The binder, a nanobody, covers a surface of the ATP-dependent Lon protease from Paracoccus made of strands, a helix and the loops around them. Much of this surface is aromatic or aliphatic, with charged side chains scattered alongside.

Target sequence: MTPEQYRQFQRGLDAIREAERGPTGDALASTPTLDLWRVLIDRRPYPMLVLWGEVSGHPKLGTDMITTSRLIALNRNAGWARSVSRWYKLGRPFAAFEADLASRMGQANAKPGSLVFHLPGFAAIDDAVALEQILADHIALMRRIGANHGID

Starting nanobody: EVQLVESGGGLVQAGGFLRLSCELRGSPVSKYGVAWFRQAPGKEREFVAGMVDVTIYAEFVKGRFTISRDNAKSTVYLQMSSLKPEDTAIYFCARGNGRSINWILEEAPYWGRGTQVTVSS

Co-folded model of the target and the binder:
Amino acid sequence: MTPEQYRQFQRGLDAIREAERGPTGDALASTPTLDLWRVLIDRRPYPMLVLWGEVSGHPKLGTDMITTSRLIALNRNAGWARSVSRWYKLGRPFAAFEADLASRMGQANAKPGSLVFHLPGFAAIDDAVALEQILADHIALMRRIGANHGID
Amino acid sequence: EVQLVESGGGLVQAGGFLRLSCELRGSPVSKYGVAWFRQAPGKEREFVAGMVDVTIYAEFVKGRFTISRDNAKSTVYLQMSSLKPEDTAIYFCARGNGRSINWILEEAPYWGRGTQVTVSS
Repeated sequence: MTPEQYRQFQRGLDAIREAERGPTGDALASTPTLDLWRVLIDRRPYPMLVLWGEVSGHPKLGTDMITTSRLIALNRNAGWARSVSRWYKLGRPFAAFEADLASRMGQANAKPGSLVFHLPGFAAIDDAVALEQILADHIALMRRIGANHGID
Repeated sequence: EVQLVESGGGLVQAGGFLRLSCELRGSPVSKYGVAWFRQAPGKEREFVAGMVDVTIYAEFVKGRFTISRDNAKSTVYLQMSSLKPEDTAIYFCARGNGRSINWILEEAPYWGRGTQVTVSS
């Protein structure tokens, strides 16, 4: 493992530990918000989950559409997510945007409100059970690798 | 001054195809979310396709239309294929205030005048 690989691995383990503790209220107060968010999976050789959405309050980007670094944890009930790089507050999910747009088509004869979403290199993954399993599997792998290298 | 100028509409037979263009004058297209809407007589205006970094299509499009852009020409396109009589409408392009999609649910700040698409059976 190169020195840079070791540092990146450490950041990943630190993010995992922080996500297990959860954010403090003070940490979230200074945190960017992702609105209209959706979880995406990178289709490249190794699966990686990210969030996509409209960020606001980002110290460098301001308001923009982004994909995050690797997603570590997602807590819909408490309204936060953790990527390797930072915390995010969660705004409305993309499904709420879809539902609102569909309602403009009338109620009695409205067509289904699903939108076709396409971002090259990514696929959307909305299945909460699958998401939890993928996140848990990544955490378990990271901890196994850490244990094998004497990193706690 | 920002102006959106649509072109490429016309009369076409069912199964045919058209390419709509929307030139953004006074504004670079790359900094903004853009969208196409349509309105048939007696109906509400409805979302067709939108683009920022992602492309988003209404379900009724079913793979028949493609939104794209040419940043050098500041132009947005809607490539329409397998056209049906139900696609007959005035097609409008619209631009948001930034690189976002939330404005699609609200009043877009900038609209073109629209271009008529008529699909005969």

Residues are numbered sequentially along each chain, not by an antibody scheme. All structures here are computed, as is every verdict on whether an edit strengthens, weakens or preserves binding.

At the start, the binder's CDR2 runs along the target strand holding V116 and H118, while CDR3 reaches the helix holding F97 and L101. Each step edits the baseline, the best design so far.

## Step 1: V52→K/I56→M

In CDR2, V52 rests on target M65, and I56 on target F94 and L115. The V52→K/I56→M variant should, by prediction, bind far less tightly than the baseline. No reliable pose emerges. A charge against methionine or a more flexible chain at 56 could be responsible, and the pair is dropped.

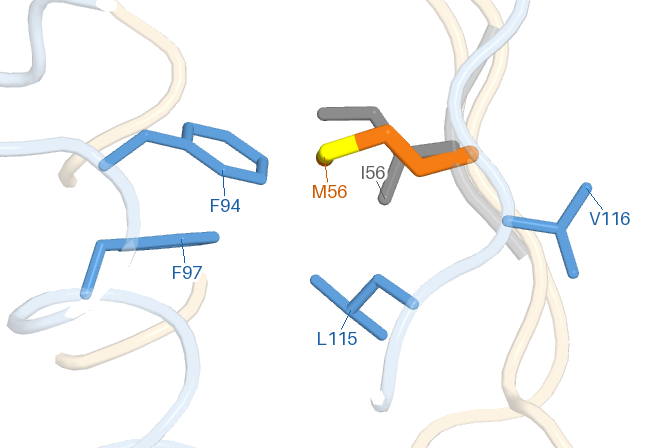
I56→M near target F94, F97, L115 and V116, with the old side chain gray, the new one orange and target residues blue. Here and below, any dashes link polar atoms that lie close in one sampled model; a bond that most other predictions lack is treated as absent in the text.

## Step 2: T55→Q

T55 in CDR2 makes a backbone-to-backbone hydrogen bond with target H118. Taken on its own, T55→Q appears binding-neutral in the model. Glutamine keeps the bond and leans on H118, while binder I101 loses touch with target F94. A main-chain bond probably tolerates different side chains. The baseline stands.

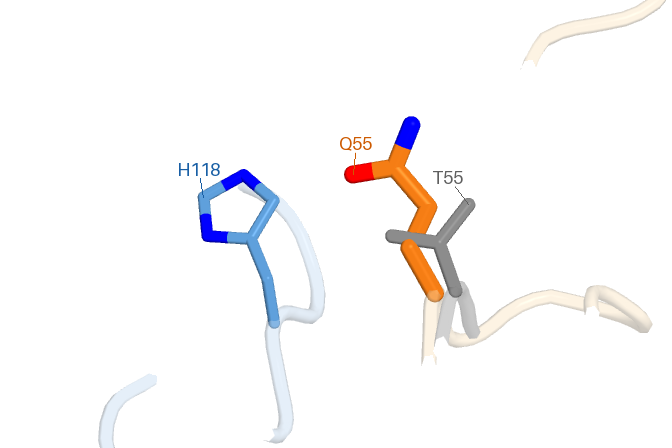
T55→Q beside target H118.

## Step 3: L105→P

L105 in CDR3 lies against target F97, D100 and L101, with a backbone hydrogen bond to R104. As I read the prediction, L105→P is a gain for binding. Proline holds no steady contact, but binder F37 now meets target M105, W103 meets F97, and I104 meets R104. Proline restricts the backbone, which may settle the loop so that other residues fit better. The edit joins the baseline.

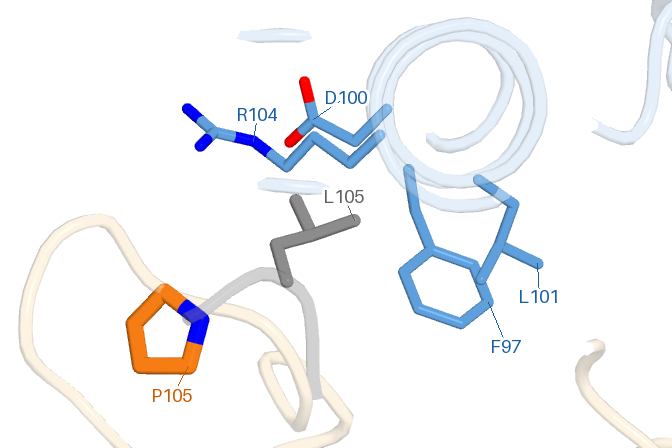
L105→P with target F97, D100, L101 and R104.

## Step 4: T55→V/Y57→M

These CDR2 residues pair backbones with the target, T55 with H118 and Y57 with V116, on which the tyrosine also rests. If T55→V/Y57→M is introduced, binding is expected to improve. Those contacts all survive, and binder K62 and P105 gain contact with target V116 and M105, respectively. Valine favors strand geometry and methionine may fit more easily, but their contributions cannot be separated. Both are carried forward.

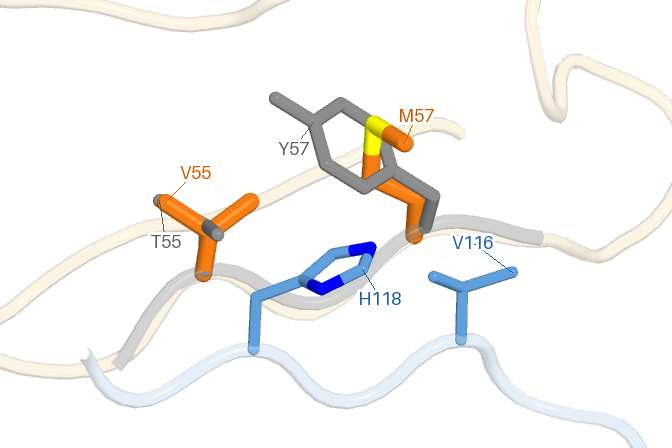
T55→V/Y57→M along target V116 and H118.

## Step 5: V54→T/M57→Y

V54 in CDR2 nestles among target W52, F117 and L119, while M57 pairs with and touches V116. According to the structural model, V54→T/M57→Y sharply decreases binding. Threonine hydrogen-bonds to W52 but leaves L119, tyrosine shifts its side-chain contact to H118, and framework contacts rearrange. Since earlier baselines accommodated Y57, I suspect the hydroxyl placed in a greasy site, though neither edit is isolated. Both are discarded.

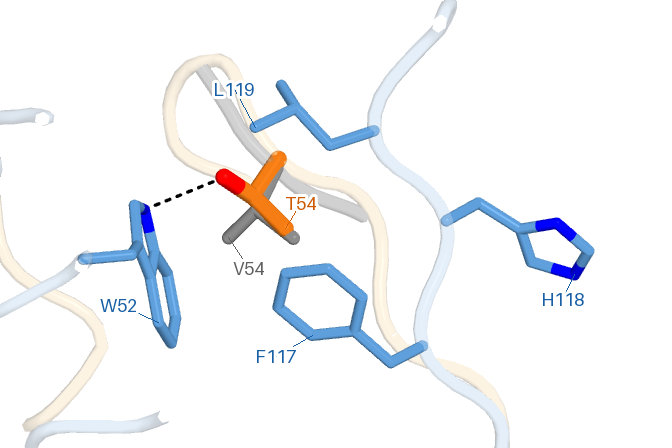
V54→T among target W52, F117, H118 and L119.

## Step 6: R99→T

R99 in CDR3 lies against target D64, forms a salt bridge with it, and pairs backbones with M65. R99→T: a much worse predicted binder. Threonine trades all this for a hydrogen bond to target E54. A short, neutral side chain presumably cannot replace arginine's reach and charge, so R99 stays.

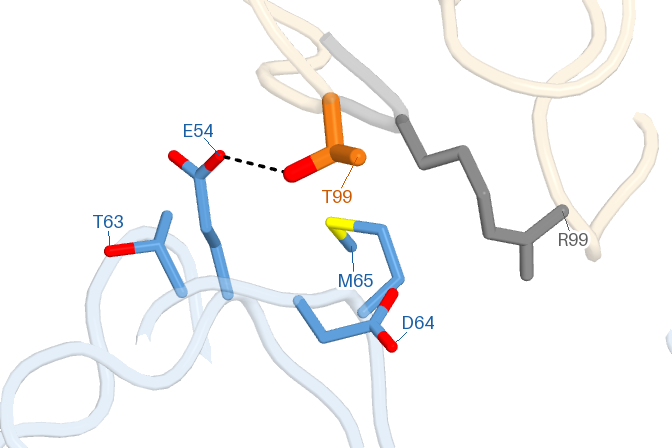
R99→T near target E54, T63, D64 and M65.

## Step 7: V54→K

Binder V54 sits against the nonpolar side chains of target W52, F117 and L119. The V54→K variant is predicted to bind much more weakly than the baseline. The model cannot place it with confidence. Lysine is long and charged, likely a poor match for a site that holds compact valine. It is not kept.

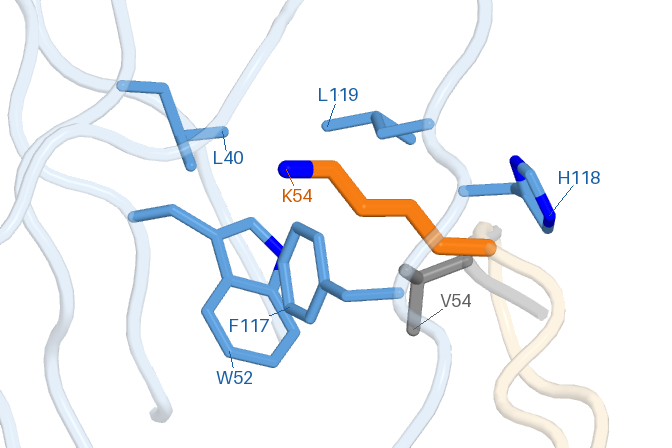
V54→K, laid onto the earlier design's pose, with target L40, W52, F117, H118 and L119.

## Step 8: I101→R/W103→Y

In CDR3, I101 fills a hydrophobic pocket of target L36, W52, M65, F94 and F97, and W103 touches F97. Taken as a pair, I101→R/W103→Y appears to disfavor binding strongly in the model. No dependable pose remains. Burying arginine's charge is the likelier problem, although the smaller ring at 103 may contribute. The baseline is unchanged.

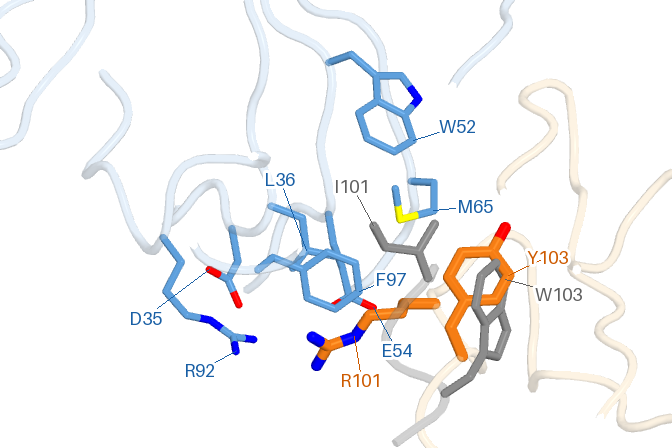
I101→R/W103→Y with target D35, L36, W52, E54, M65, R92 and F97.

## Step 9: S100→L

S100 in CDR3 hydrogen-bonds to target E54. The way I see it, S100→L is a large predicted loss for binding. Leucine reaches target L36, W52 and M65 but cannot make the hydrogen bond. Meanwhile, binder I101 loses target W52, and R99 loses its backbone bond to M65. The added bulk seems to displace useful neighbors, and serine stays.

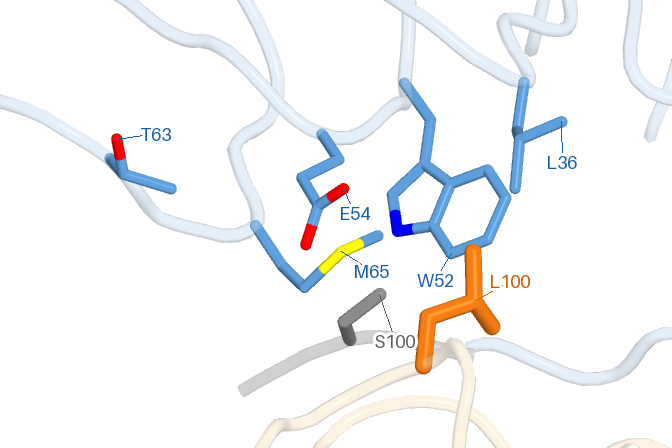
S100→L among target L36, W52, E54, T63 and M65.

## Step 10: D53→L

D53 in CDR2 only grazes target L119 and P120. If D53→L is introduced, binding is expected to weaken greatly. Leucine settles on target M65 and I66, and binder V52 and I56 gain contacts. However, R99 loses its packing on target D64 and backbone bond to M65, and M57 slips off V116. Aspartate may help shape the loop despite touching so little, and it is retained.

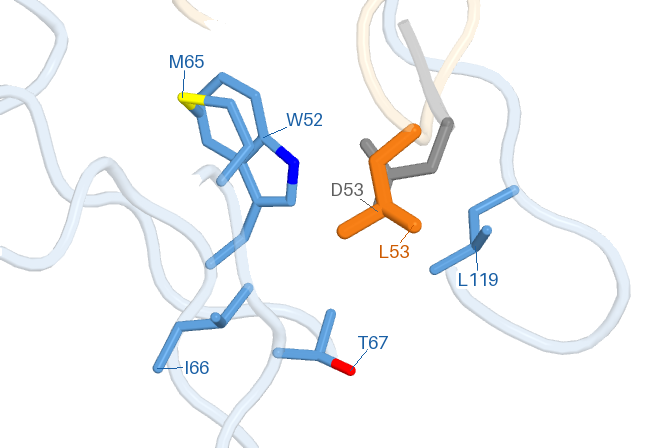
D53→L with target W52, M65, I66, T67 and L119.

## Step 11: R99→Y

Binder R99 holds target D64 by charge and M65 through the backbone. According to the model, R99→Y greatly reduces binding. Tyrosine merely brushes target T63, D64 and M65. With both a small and a large neutral replacement faring poorly, positive charge looks like the requirement. Arginine remains.

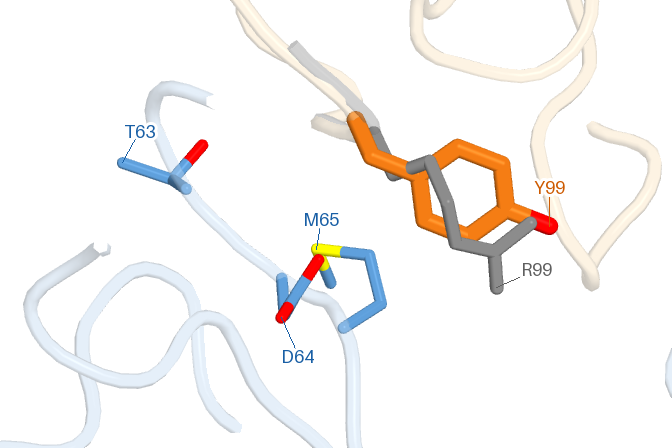
R99→Y beside target T63, D64 and M65.

## Step 12: I56→Y/I101→V

Both binder isoleucines touch target F94, with I56 also on L115 and I101 also on L36, W52, M65 and F97. I56→Y/I101→V: a far weaker binder, by prediction. No convincing pose is found. Tyrosine may crowd its site, valine may underfill the pocket, or both. Neither is adopted.

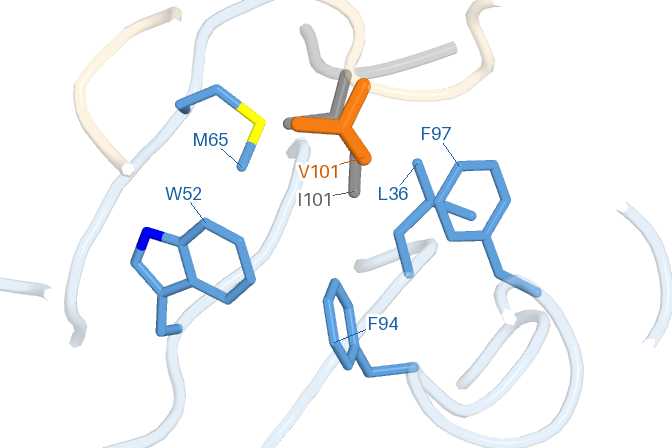
I101→V among target L36, W52, M65, F94 and F97.

## Step 13: V55→I/E107→V

V55 in CDR2 pairs backbones with target H118, and E107 in CDR3 forms a salt bridge with target R104. The V55→I/E107→V variant should bind about as well as the baseline in the model. Isoleucine keeps the backbone bond, while V107 has no lasting contact. The lost bridge appears dispensable, unless isoleucine offsets it. The baseline stands.

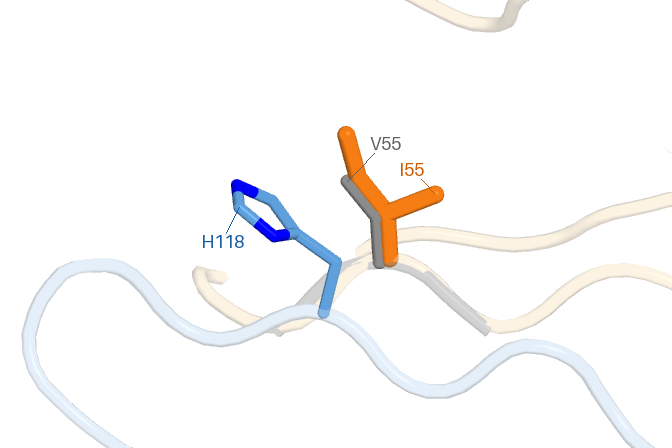
V55→I beside target H118.

## Step 14: V54→T/N97→E

Binder V54 touches target W52, F117 and L119, whereas N97 in CDR3 has no consistent partner. Together, V54→T/N97→E appears to disfavor predicted binding heavily. Threonine keeps these neighbors and hydrogen-bonds to W52, and E97 finds no steady partner. Binder F47, M57 and P105 each lose contact at their own sites. The parallel with step 5 points toward polarity at 54, though glutamate could share the blame. Both are dropped.

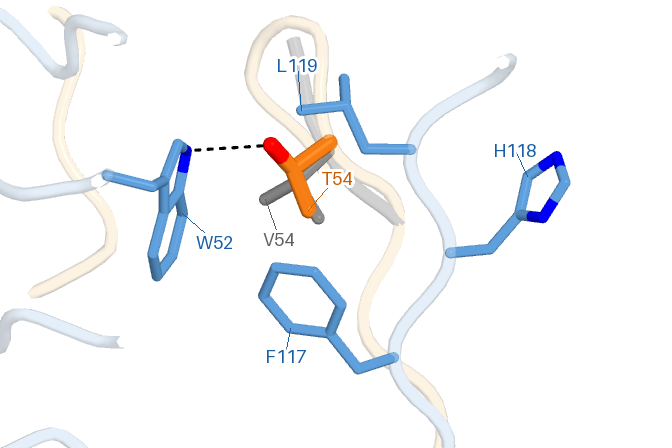
V54→T against target W52, F117, H118 and L119.

## Step 15: N97→D/G98→R

Neither N97 nor G98, both in CDR3, touches the target steadily. To my eye, N97→D/G98→R is a predicted gain for binding. R98 forms a salt bridge with target E54, while D97 stays unengaged. Binder R45 comes off target M105, and R99 stops packing on D64 but keeps its salt bridge. Another positive charge plausibly suits this acidic patch, although aspartate may also contribute. Both edits are kept.

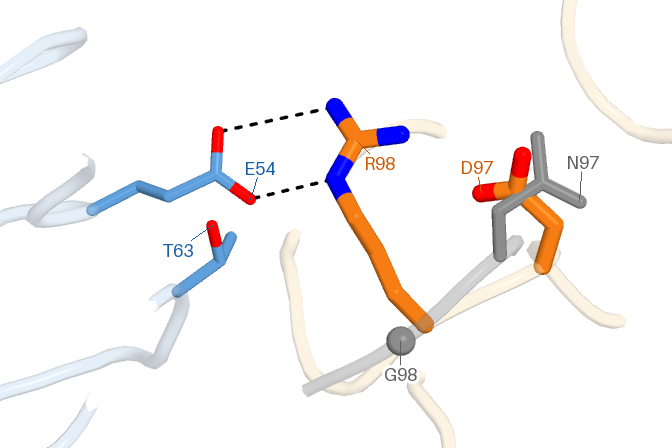
N97→D/G98→R near target E54 and T63.

## The resulting design

The best design carries T55→V/Y57→M/N97→D/G98→R/L105→P. It is predicted to bind far better than the starting nanobody, with a confidently modelled interface.

Final sequence: EVQLVESGGGLVQAGGFLRLSCELRGSPVSKYGVAWFRQAPGKEREFVAGMVDVVIMAEFVKGRFTISRDNAKSTVYLQMSSLKPEDTAIYFCARGDRRSINWIPEEAPYWGRGTQVTVSS

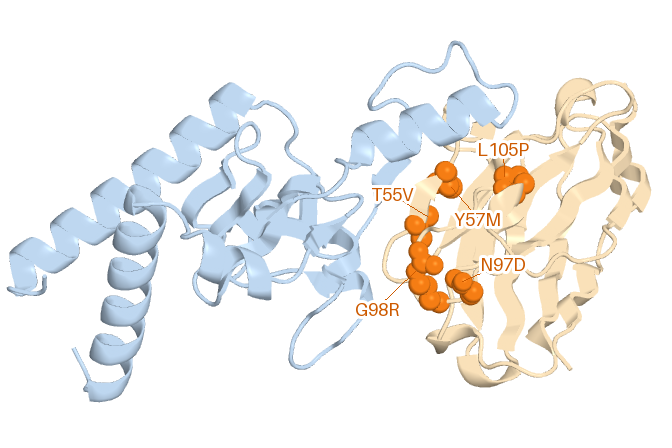
The final complex, target pale blue and binder pale orange, with side chains that differ from the start as orange spheres.

## What this target wants

The predictions favor branched, nonpolar side chains on the target's hydrophobic surface: binder V54 against W52, F117 and L119, I56 against F94 and L115, and I101 against L36, W52, F94 and F97. Only position 54 was edited alone, so the case for the isoleucines is less direct.

Binder positions 55 and 57 pair backbones with target H118 and V116. Position 55 tolerates several side chains, and valine there with methionine at 57 is favored.

At the acidic patch, the models prefer binder R99 for target D64 and a small hydrogen-bonding S100 for E54. R98, introduced with D97, also engages E54. Near the target helix, they favor proline at binder position 105, with binder I104 and E106 meeting target R104.

The predictions argue against charge or polarity at the hydrophobic sites, neutral replacements for binder R99, and leucine at 53 or 100, where new contacts come at the expense of established ones.